# Editing a nanobody against a DUF3168 domain-containing protein

The starting design was a 122-residue nanobody modelled against a helix and nearby loops of a DUF3168 domain-containing protein from Alphaproteobacteria. All structures and binding outcomes here were predicted, not measured.

Target: MSAGWELQKAVYDALSVPGVLAAPVYDDVPQGAAMPYVAIGDSTIALAGSKTDDGEDHSLTLHVWSQYAGRRETKELLGQIKAALHGRPLVLSGHALVRLRFDFASDFADVDEQTRHGVIRFAALTNPD

Starting design: QVQLVETGGGLVQAGGSLRLSCAASGNSISGYNVGWYRQAPGKQRELVAAIFSNGGTKYADSVQGRFTISRDNAKNAVYLQMNSLTPEDTAVYFCNALPSLGSSDREGEDYWGQGTQVTVSS

In silico complex, binder last:
């Protein structure tokens, strides 16, 4: 399987371990999913600049959705995602995860003011096994 | 449905070892991420160790280096080897199985065993 799919699978599996997040995580958010929840969102993949291998740089974005009054729930979920993934040696079948690093996180009120949206991004470098 | 049964608990002196087994029935465990959790009286259940369907592992900081999780899909079981036990390891230990992403089983549905008591005396 591609490094992108194996990375997404490993991230989902790590976040879905009971007790890691205070909310469910989805790869494909079900219609009508109750908040709060975490969604694995966009990824982009590019060839790494290494001269000696076929490594790939990944940018992976996750989203937090919350209807808690105030910022606490969203910020706590973003923190839990960061703690679960930053610097962690996830196993990818058929690929080596060279590094996985937190890039940034941010949170916003949605236009309805009842919904908060958090975004967190990671950079990953993978090599073929 | 998957049914999980924990065995191997008991009373042991500090510094001793135990091996817990989580035997599954009703379906193959091979597409599951399996974790060991523990709960001491008056405390929240906490993750001890997990093993993913692809062989990756995760350990709580308090057990890193002392405990080893492993799986044997042919025996439909997961094991927790616990070495250098201390009284702080005293708890009921539970196993949990959750389908991995892309498994043929229903995603998001998990199963828990009934638990096995581990007691570590001074």
């Amino acid at each position: 399987m591609s490094a992108g799919w194996e990375l997404q699978k490993a991230v989902y599996d790590a976040l879905s371990v009971p007790g890691v997040l205070a909310a469910p995580v989805y790869d494909d958010v079900p219609q009508g999913a109750a908040m709060p929840y975490v969604a694995i969102g966009d990824s982009t993949i590019a060839l790494a600049g290494s001269k000696t291998d076929d490594g790939e740089d990944h940018s992976l974005t996750l989203h937090v959705w919350s209807q808690y009054a105030g910022r606490r729930e969203t910020k706590e979920l973003l923190g839990q995602i960061k703690a679960a993934l930053h610097g962690r040696p996830l196993v990818l079948s058929g690929h080596a995860l060279v590094r996985l690093r937190f890039d940034f996180a941010s949170d916003f009120a949605d236009v309805d003011e009842q919904t908060r949206h958090g975004v967190i991004r990671f950079a990953a470098l993978t090599n073929p096994d | 449905q998957v049914q999980l049964v924990e065995t191997g608990g008991g009373l042991v002196q500090a510094g001793g070892s135990l091996r817990l087994s989580c035997a599954a029935s009703g379906n193959s465990i091979s597409g599951y991420n399996v974790g060991w959790y523990r709960q001491a009286p008056g405390k929240q259940r906490e993750l001890v160790a997990a093993i993913f369907s692809n062989g990756g592992t995760k350990y709580a900081d308090s057990v890193q280096g002392r405990f080893t999780i492993s799986r044997d899909n042919a025996k439909n079981a997961v094991y927790l080897q616990m070495n250098s036990l201390t009284p702080e390891d005293t708890a009921v230990y539970f196993c949990n199985a959750l389908p991995s992403l892309g498994s043929s089983d229903r995603e998001g549905e998990d199963y828990w065993g009934q638990g096995t008591q581990v007691t570590v005396s001074s």

Numbering runs sequentially along each chain, without an antibody scheme. In the binder's CDR3, L101 nestled among target W5, K9, Y12 and D27, its backbone hydrogen-bonded to target D13, while L98 rested on target S16. N33 in CDR1 also hydrogen-bonded to target D13. In CDR2, F52 covered target D13, A14 and V17, and N54 hydrogen-bonded to the backbone of target V91. From the framework, L47 met target V17, while Y37 and W112 lay against target P18, with Y37 hydrogen-bonding to its backbone.

Each trial edited the best design so far, called the parent sequence. Edits were carried forward only where stated.

## Trial 1: G56I, S100E and L101W

G56I, S100E and L101W were expected to lower affinity sharply. No reliable binding arrangement emerged. Glutamate may have been repelled by nearby target D13, and either of the other larger side chains may have crowded the interface, but their effects could not be separated.

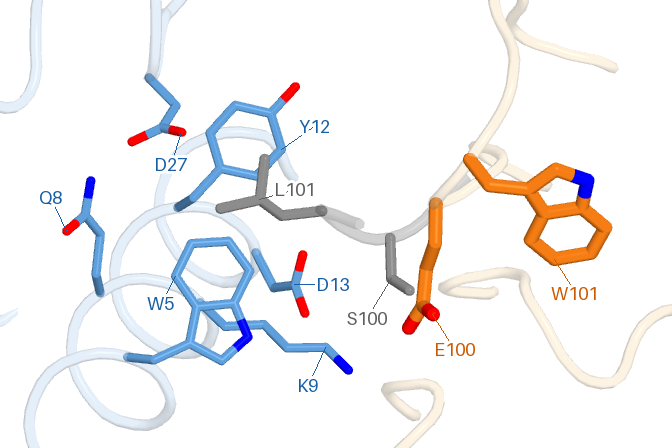
L101W and S100E are overlaid on the parent pose near target W5, K9, Y12 and D13, with old side chains gray, new ones orange and target residues blue. These views use one predicted model apiece and draw its polar contacts as dashes; some don't hold up in repeat predictions, and the text doesn't count them.

## Trial 2: A50V, L98V and G108A

Under A50V, L98V and G108A, the modelled interface became much stronger. Binder V50 reached target V17, where alanine had made no lasting contact, and position 98 switched from target S16 to P18. Position 108 lost a faint contact with target Y12, while binder L101 added target Q8. Pairing valines with nonpolar loop residues plausibly buried more hydrophobic surface, though no edit was tested alone. All three entered the parent sequence.

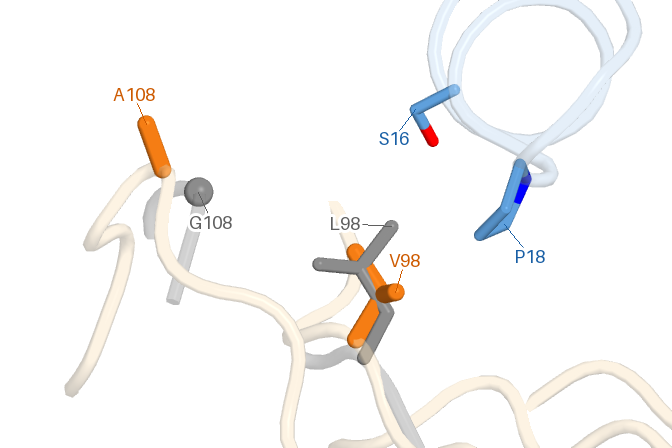
L98V and G108A are shown with target S16 and P18.

## Trial 3: N33K, P99K and L101Y

The affinity of the N33K, P99K and L101Y variant was estimated to be far below that of the parent sequence. The binder could not be placed with confidence. The edits replaced a hydrogen-bond partner of target D13, removed a loop-stiffening proline near target Y12 and enlarged a well-surrounded leucine. Any of these could have contributed.

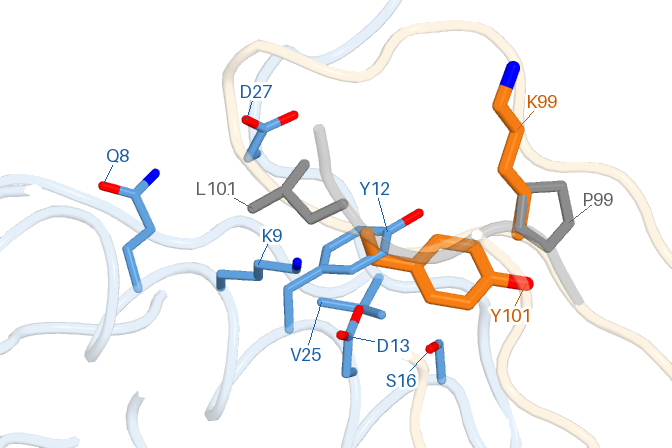
L101Y and P99K are overlaid on the parent pose near target K9, Y12, D13 and D27.

## Trial 4: S53F, L101F and R106S

The binder received S53F, L101F and R106S, and the predicted outcome was a steep decline in binding. Its placement was uncertain. In the parent, binder R106 had formed a salt bridge with target D27, which serine cannot replace. The new rings may also have crowded the target helix around D13.

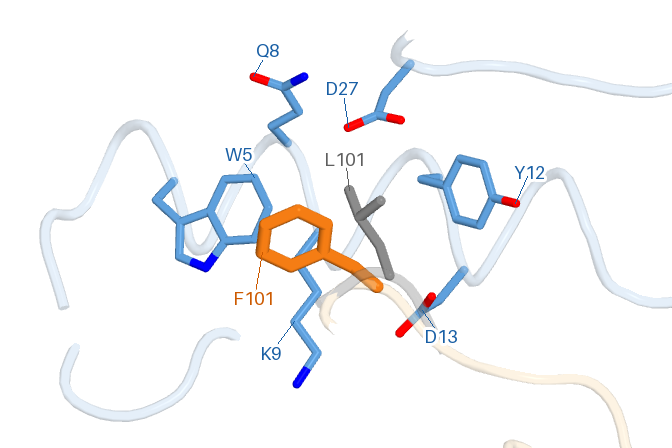
L101F is overlaid on the parent pose near target W5, K9, Y12 and D27.

## Trial 5: L101G

L101G alone was expected to reduce affinity greatly. Glycine removed the side chain that had sat among target W5, Q8, K9, Y12 and D27, and no dependable complex remained. This suggested that the leucine served as an anchor.

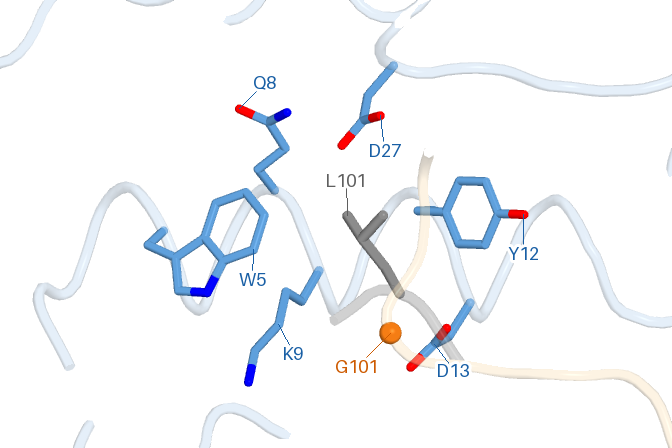
L101G is shown with target W5, Q8, K9, Y12 and D27.

## Trial 6: N33K

Under N33K, the computed interface became far weaker. Asparagine had hydrogen-bonded to target D13, whereas the variant had no settled position. Although lysine can pair with aspartate, it was probably too long for this spot.

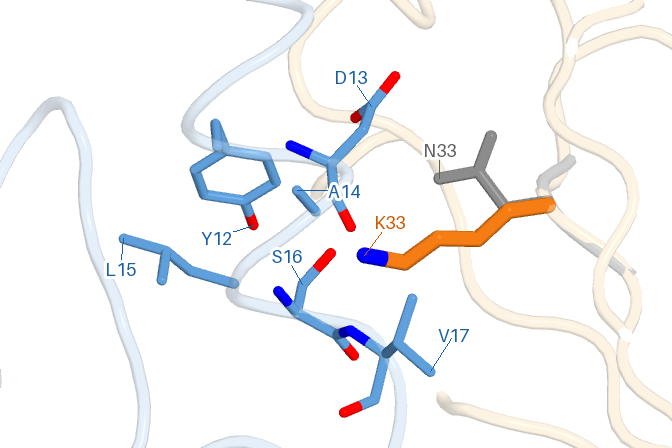
N33K is overlaid on the parent pose near target D13, S16 and V17.

## Trial 7: F52N, N54L and S100N

With F52N, N54L and S100N, estimated affinity was much lower than the parent's. No trustworthy pose was available to explain it. Possible causes included losing the aromatic ring over target A14 and V17 and the amide that bonded to the backbone of target V91.

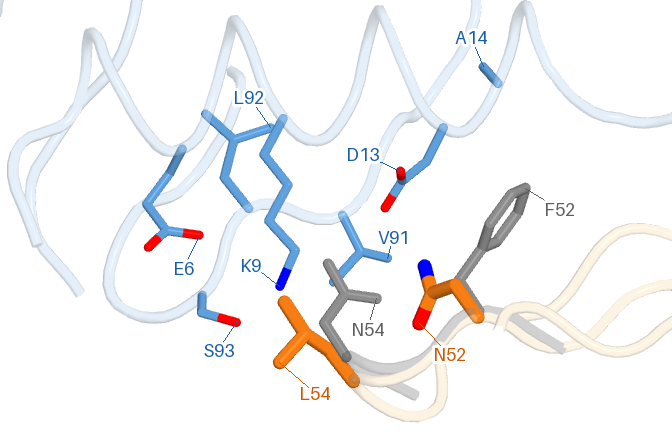
F52N and N54L are overlaid on the parent pose near target D13, A14 and V91.

## Trial 8: S100Q

The edit was S100Q, and the prediction was a large decline in binding. Serine had only brushed target D13, yet the variant could not be reliably positioned. So faint a contact did not explain the loss, though room beside the helix may have been limited.

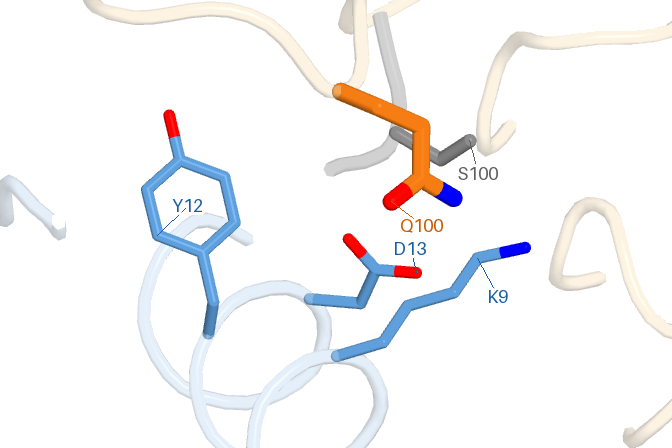
S100Q is overlaid on the parent pose near target K9, Y12 and D13.

## Trial 9: G56S, S100G and L101W

G56S, S100G and L101W were expected to cut affinity severely. The geometry of the complex was unresolved. Tryptophan may have overfilled the leucine's site, and glycine may have loosened CDR3, but neither was separated from the edit beside target V91.

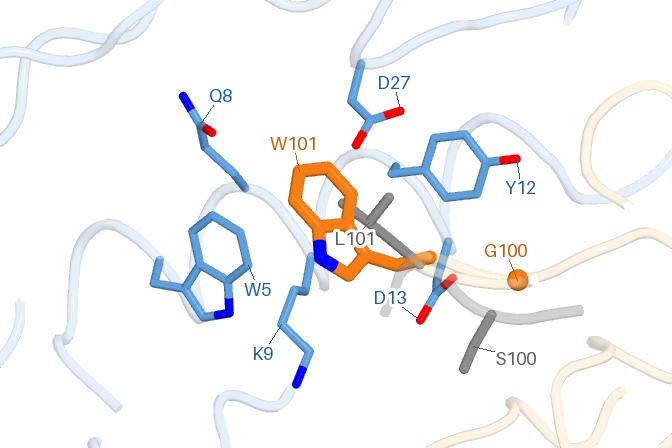
L101W and S100G are shown with target W5, Y12, D13 and D27.

## Trial 10: N54Y, V98Y and D110V

Under N54Y, V98Y and D110V, the predicted interface became weaker. Binder Y98 hydrogen-bonded to the backbones of target D13 and V17, V110 lay against target P18, and S100 gained a hydrogen bond to target D13. Binder Y54 spread over target A10, D13 and V91 but lacked the bond to V91's backbone, and binder N33 lost its bond to D13. The added contacts apparently did not offset these losses.

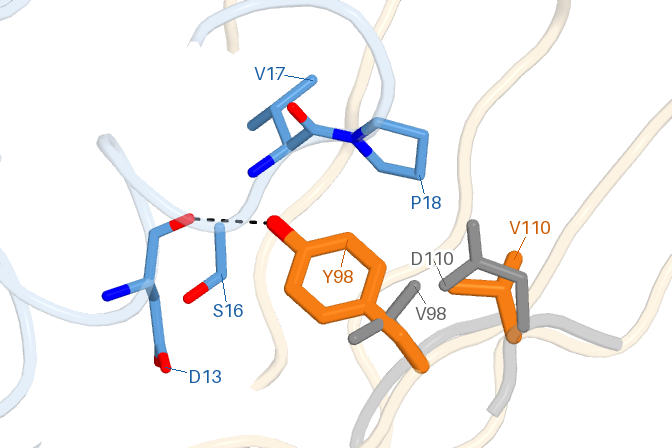
V98Y and D110V are shown with target D13, S16, V17 and P18.

## Trial 11: L101R

The L101R variant's affinity was estimated to be far lower than that of the parent sequence. No convincing arrangement was found, despite the nearby negative charge of target D27. A long, positive side chain probably suited target W5, K9 and Y12 less well than compact, nonpolar leucine.

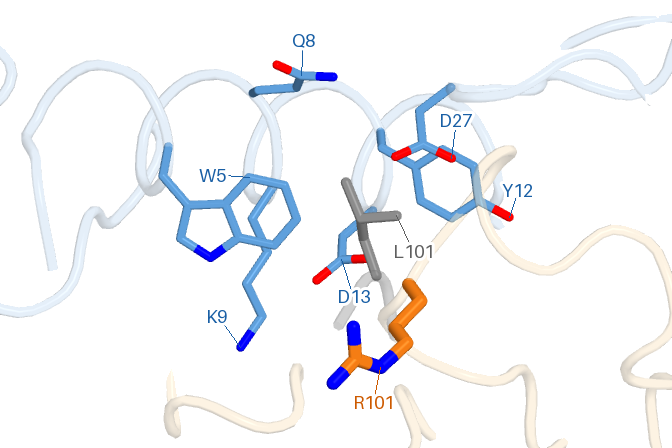
L101R is overlaid on the parent pose near target W5, K9, Y12 and D27.

## Trial 12: N96Y, L101M and D110S

N96Y, L101M and D110S were introduced, and computed binding declined steeply. Binder M101 kept the leucine's contacts, and S100 gained a hydrogen bond to target D13. Binder Y96 settled on target P18, while binder V98 and S110 were no longer in steady contact with it. Tyrosine may have displaced the valine, but the contacts did not clearly account for so large a drop.

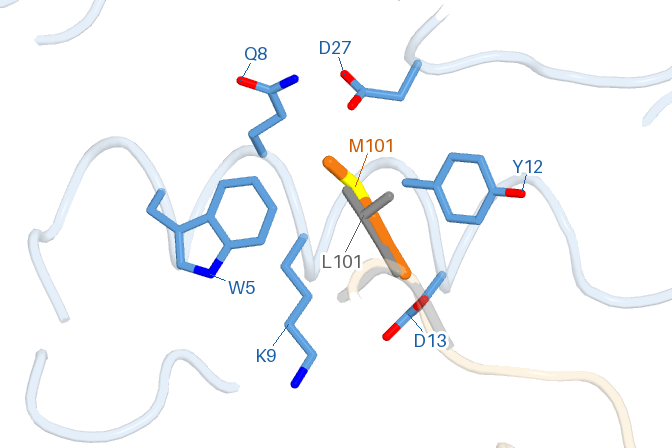
L101M is shown with target W5, Q8, K9, Y12 and D27.

## Trial 13: D110Q

D110Q was expected to raise affinity. Glutamine, like aspartate, only grazed target P18, but binder S100 gained a hydrogen bond to target D13. That bond had also appeared in poorer variants, so it was at most a partial explanation. Removing a charge beside a nonpolar patch may have helped. D110Q joined the parent sequence.

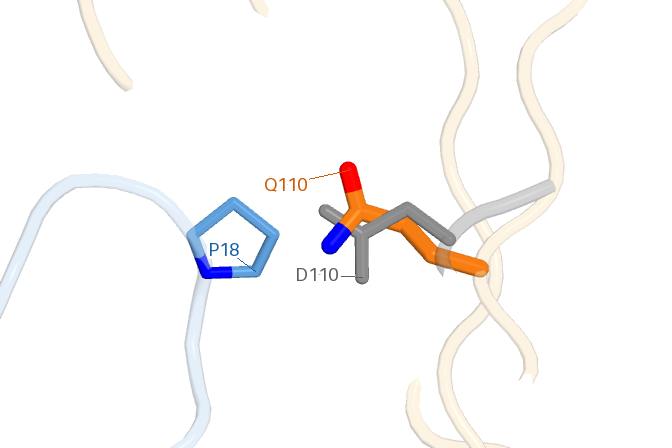
D110Q is shown with target P18.

## Trial 14: G56L

Under G56L, the modelled interface became much weaker. Glycine had lightly touched target V91, and with leucine the binder had no clear placement. CDR2 may have needed glycine's small size or its unusual backbone freedom.

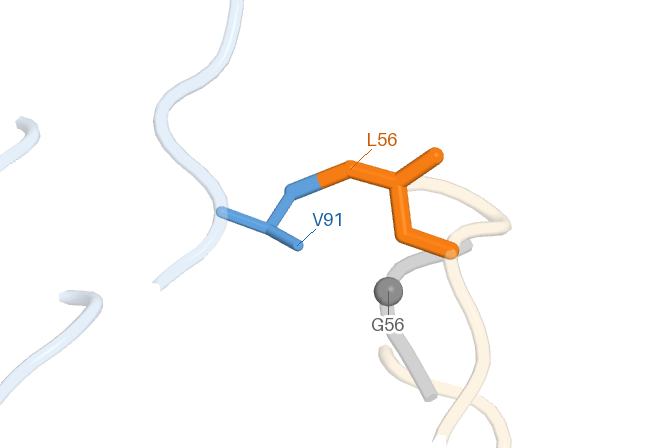
G56L is shown with target V91.

## Trial 15: N54L

The N54L variant's estimated affinity fell far below the parent's. The binder adopted a different pose, with L54 against target A22, P36, E73 and L77 and its backbone hydrogen-bonded to that of A22. Leucine's side chain, which cannot hydrogen-bond, had replaced the link to target V91. Tyrosine had lost that link too, suggesting that the short amide mattered.

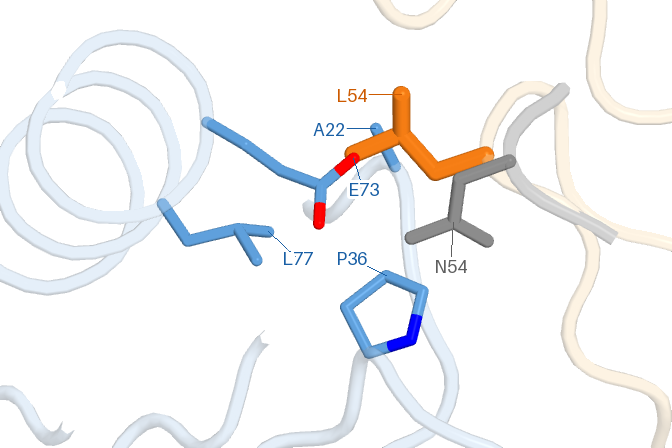
N54L is shown near target A22, P36, E73 and L77, with the parent binder overlaid on the new pose.

## Trial 16: N33K

N33K was made in the updated parent sequence, and the predicted outcome was again a large decline in binding. In this parent, asparagine simply rested against target D13. Lysine instead formed a salt bridge with target D28 as the binder shifted and its W112 left target P18. The new charge pair apparently could not repay the disturbed fit.

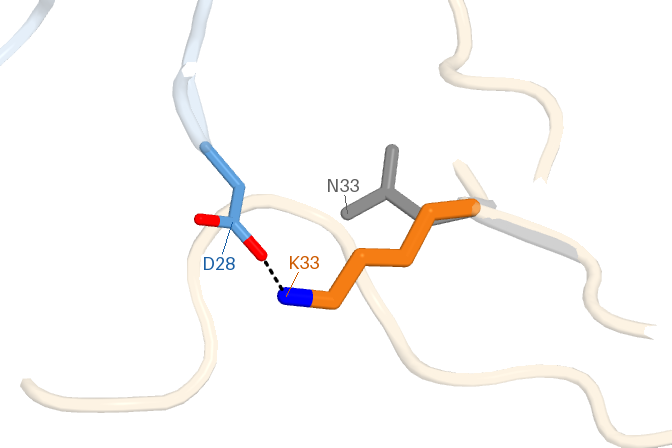
N33K is shown near target D28, with the parent binder overlaid on the new pose.

## Trial 17: L101F

L101F alone was expected to lower affinity. Phenylalanine kept most of the leucine's contacts but lost target Q8. Binder S100 also lost its hydrogen bond to target D13, and binder W112 parted from target P18. The rigid ring seemed to fit only at a cost elsewhere.

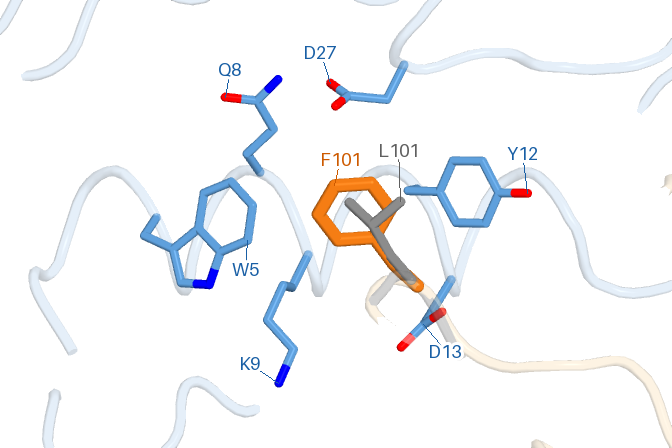
L101F is shown with target W5, Q8, K9, Y12 and D27.

## The design carrying A50V, L98V, G108A and D110Q

The best design combined the edits of trials 2 and 13 and was predicted to bind far better than the start.

Final design: QVQLVETGGGLVQAGGSLRLSCAASGNSISGYNVGWYRQAPGKQRELVAVIFSNGGTKYADSVQGRFTISRDNAKNAVYLQMNSLTPEDTAVYFCNAVPSLGSSDREAEQYWGQGTQVTVSS

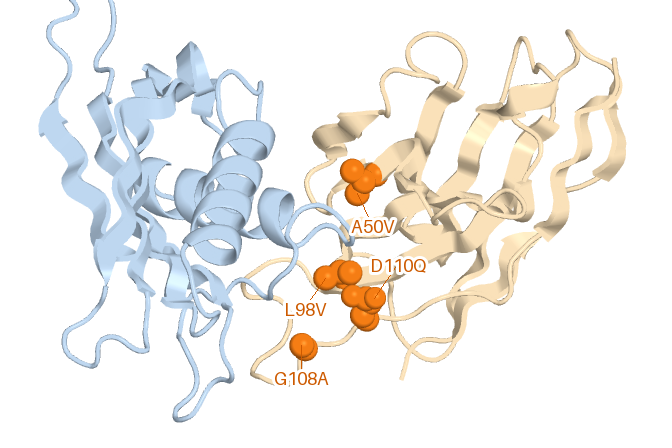
The final complex is shown with the target pale blue, the binder pale orange and side chains differing from the start as orange spheres.

## What the predictions favored

At the target helix, the predictions favored leucine at binder position 101, where glycine, arginine and, less severely, phenylalanine each did worse. Around target D13, they favored the binder's short polar N33 and S100 over longer replacements. Beside target V91, they favored the hydrogen-bonding amide of binder N54 and glycine at 56.

Target V17 and P18 were best served by nonpolar and aromatic cover from binder Y37, L47, V50, F52, V98 and W112, although none was tested individually. At the edge of that patch, neutral glutamine was preferred to aspartate at binder position 110.

The predictions argued against long positive side chains at binder positions 33 and 101, extra bulk at 56 and 100, and new contacts gained at the expense of the existing fit.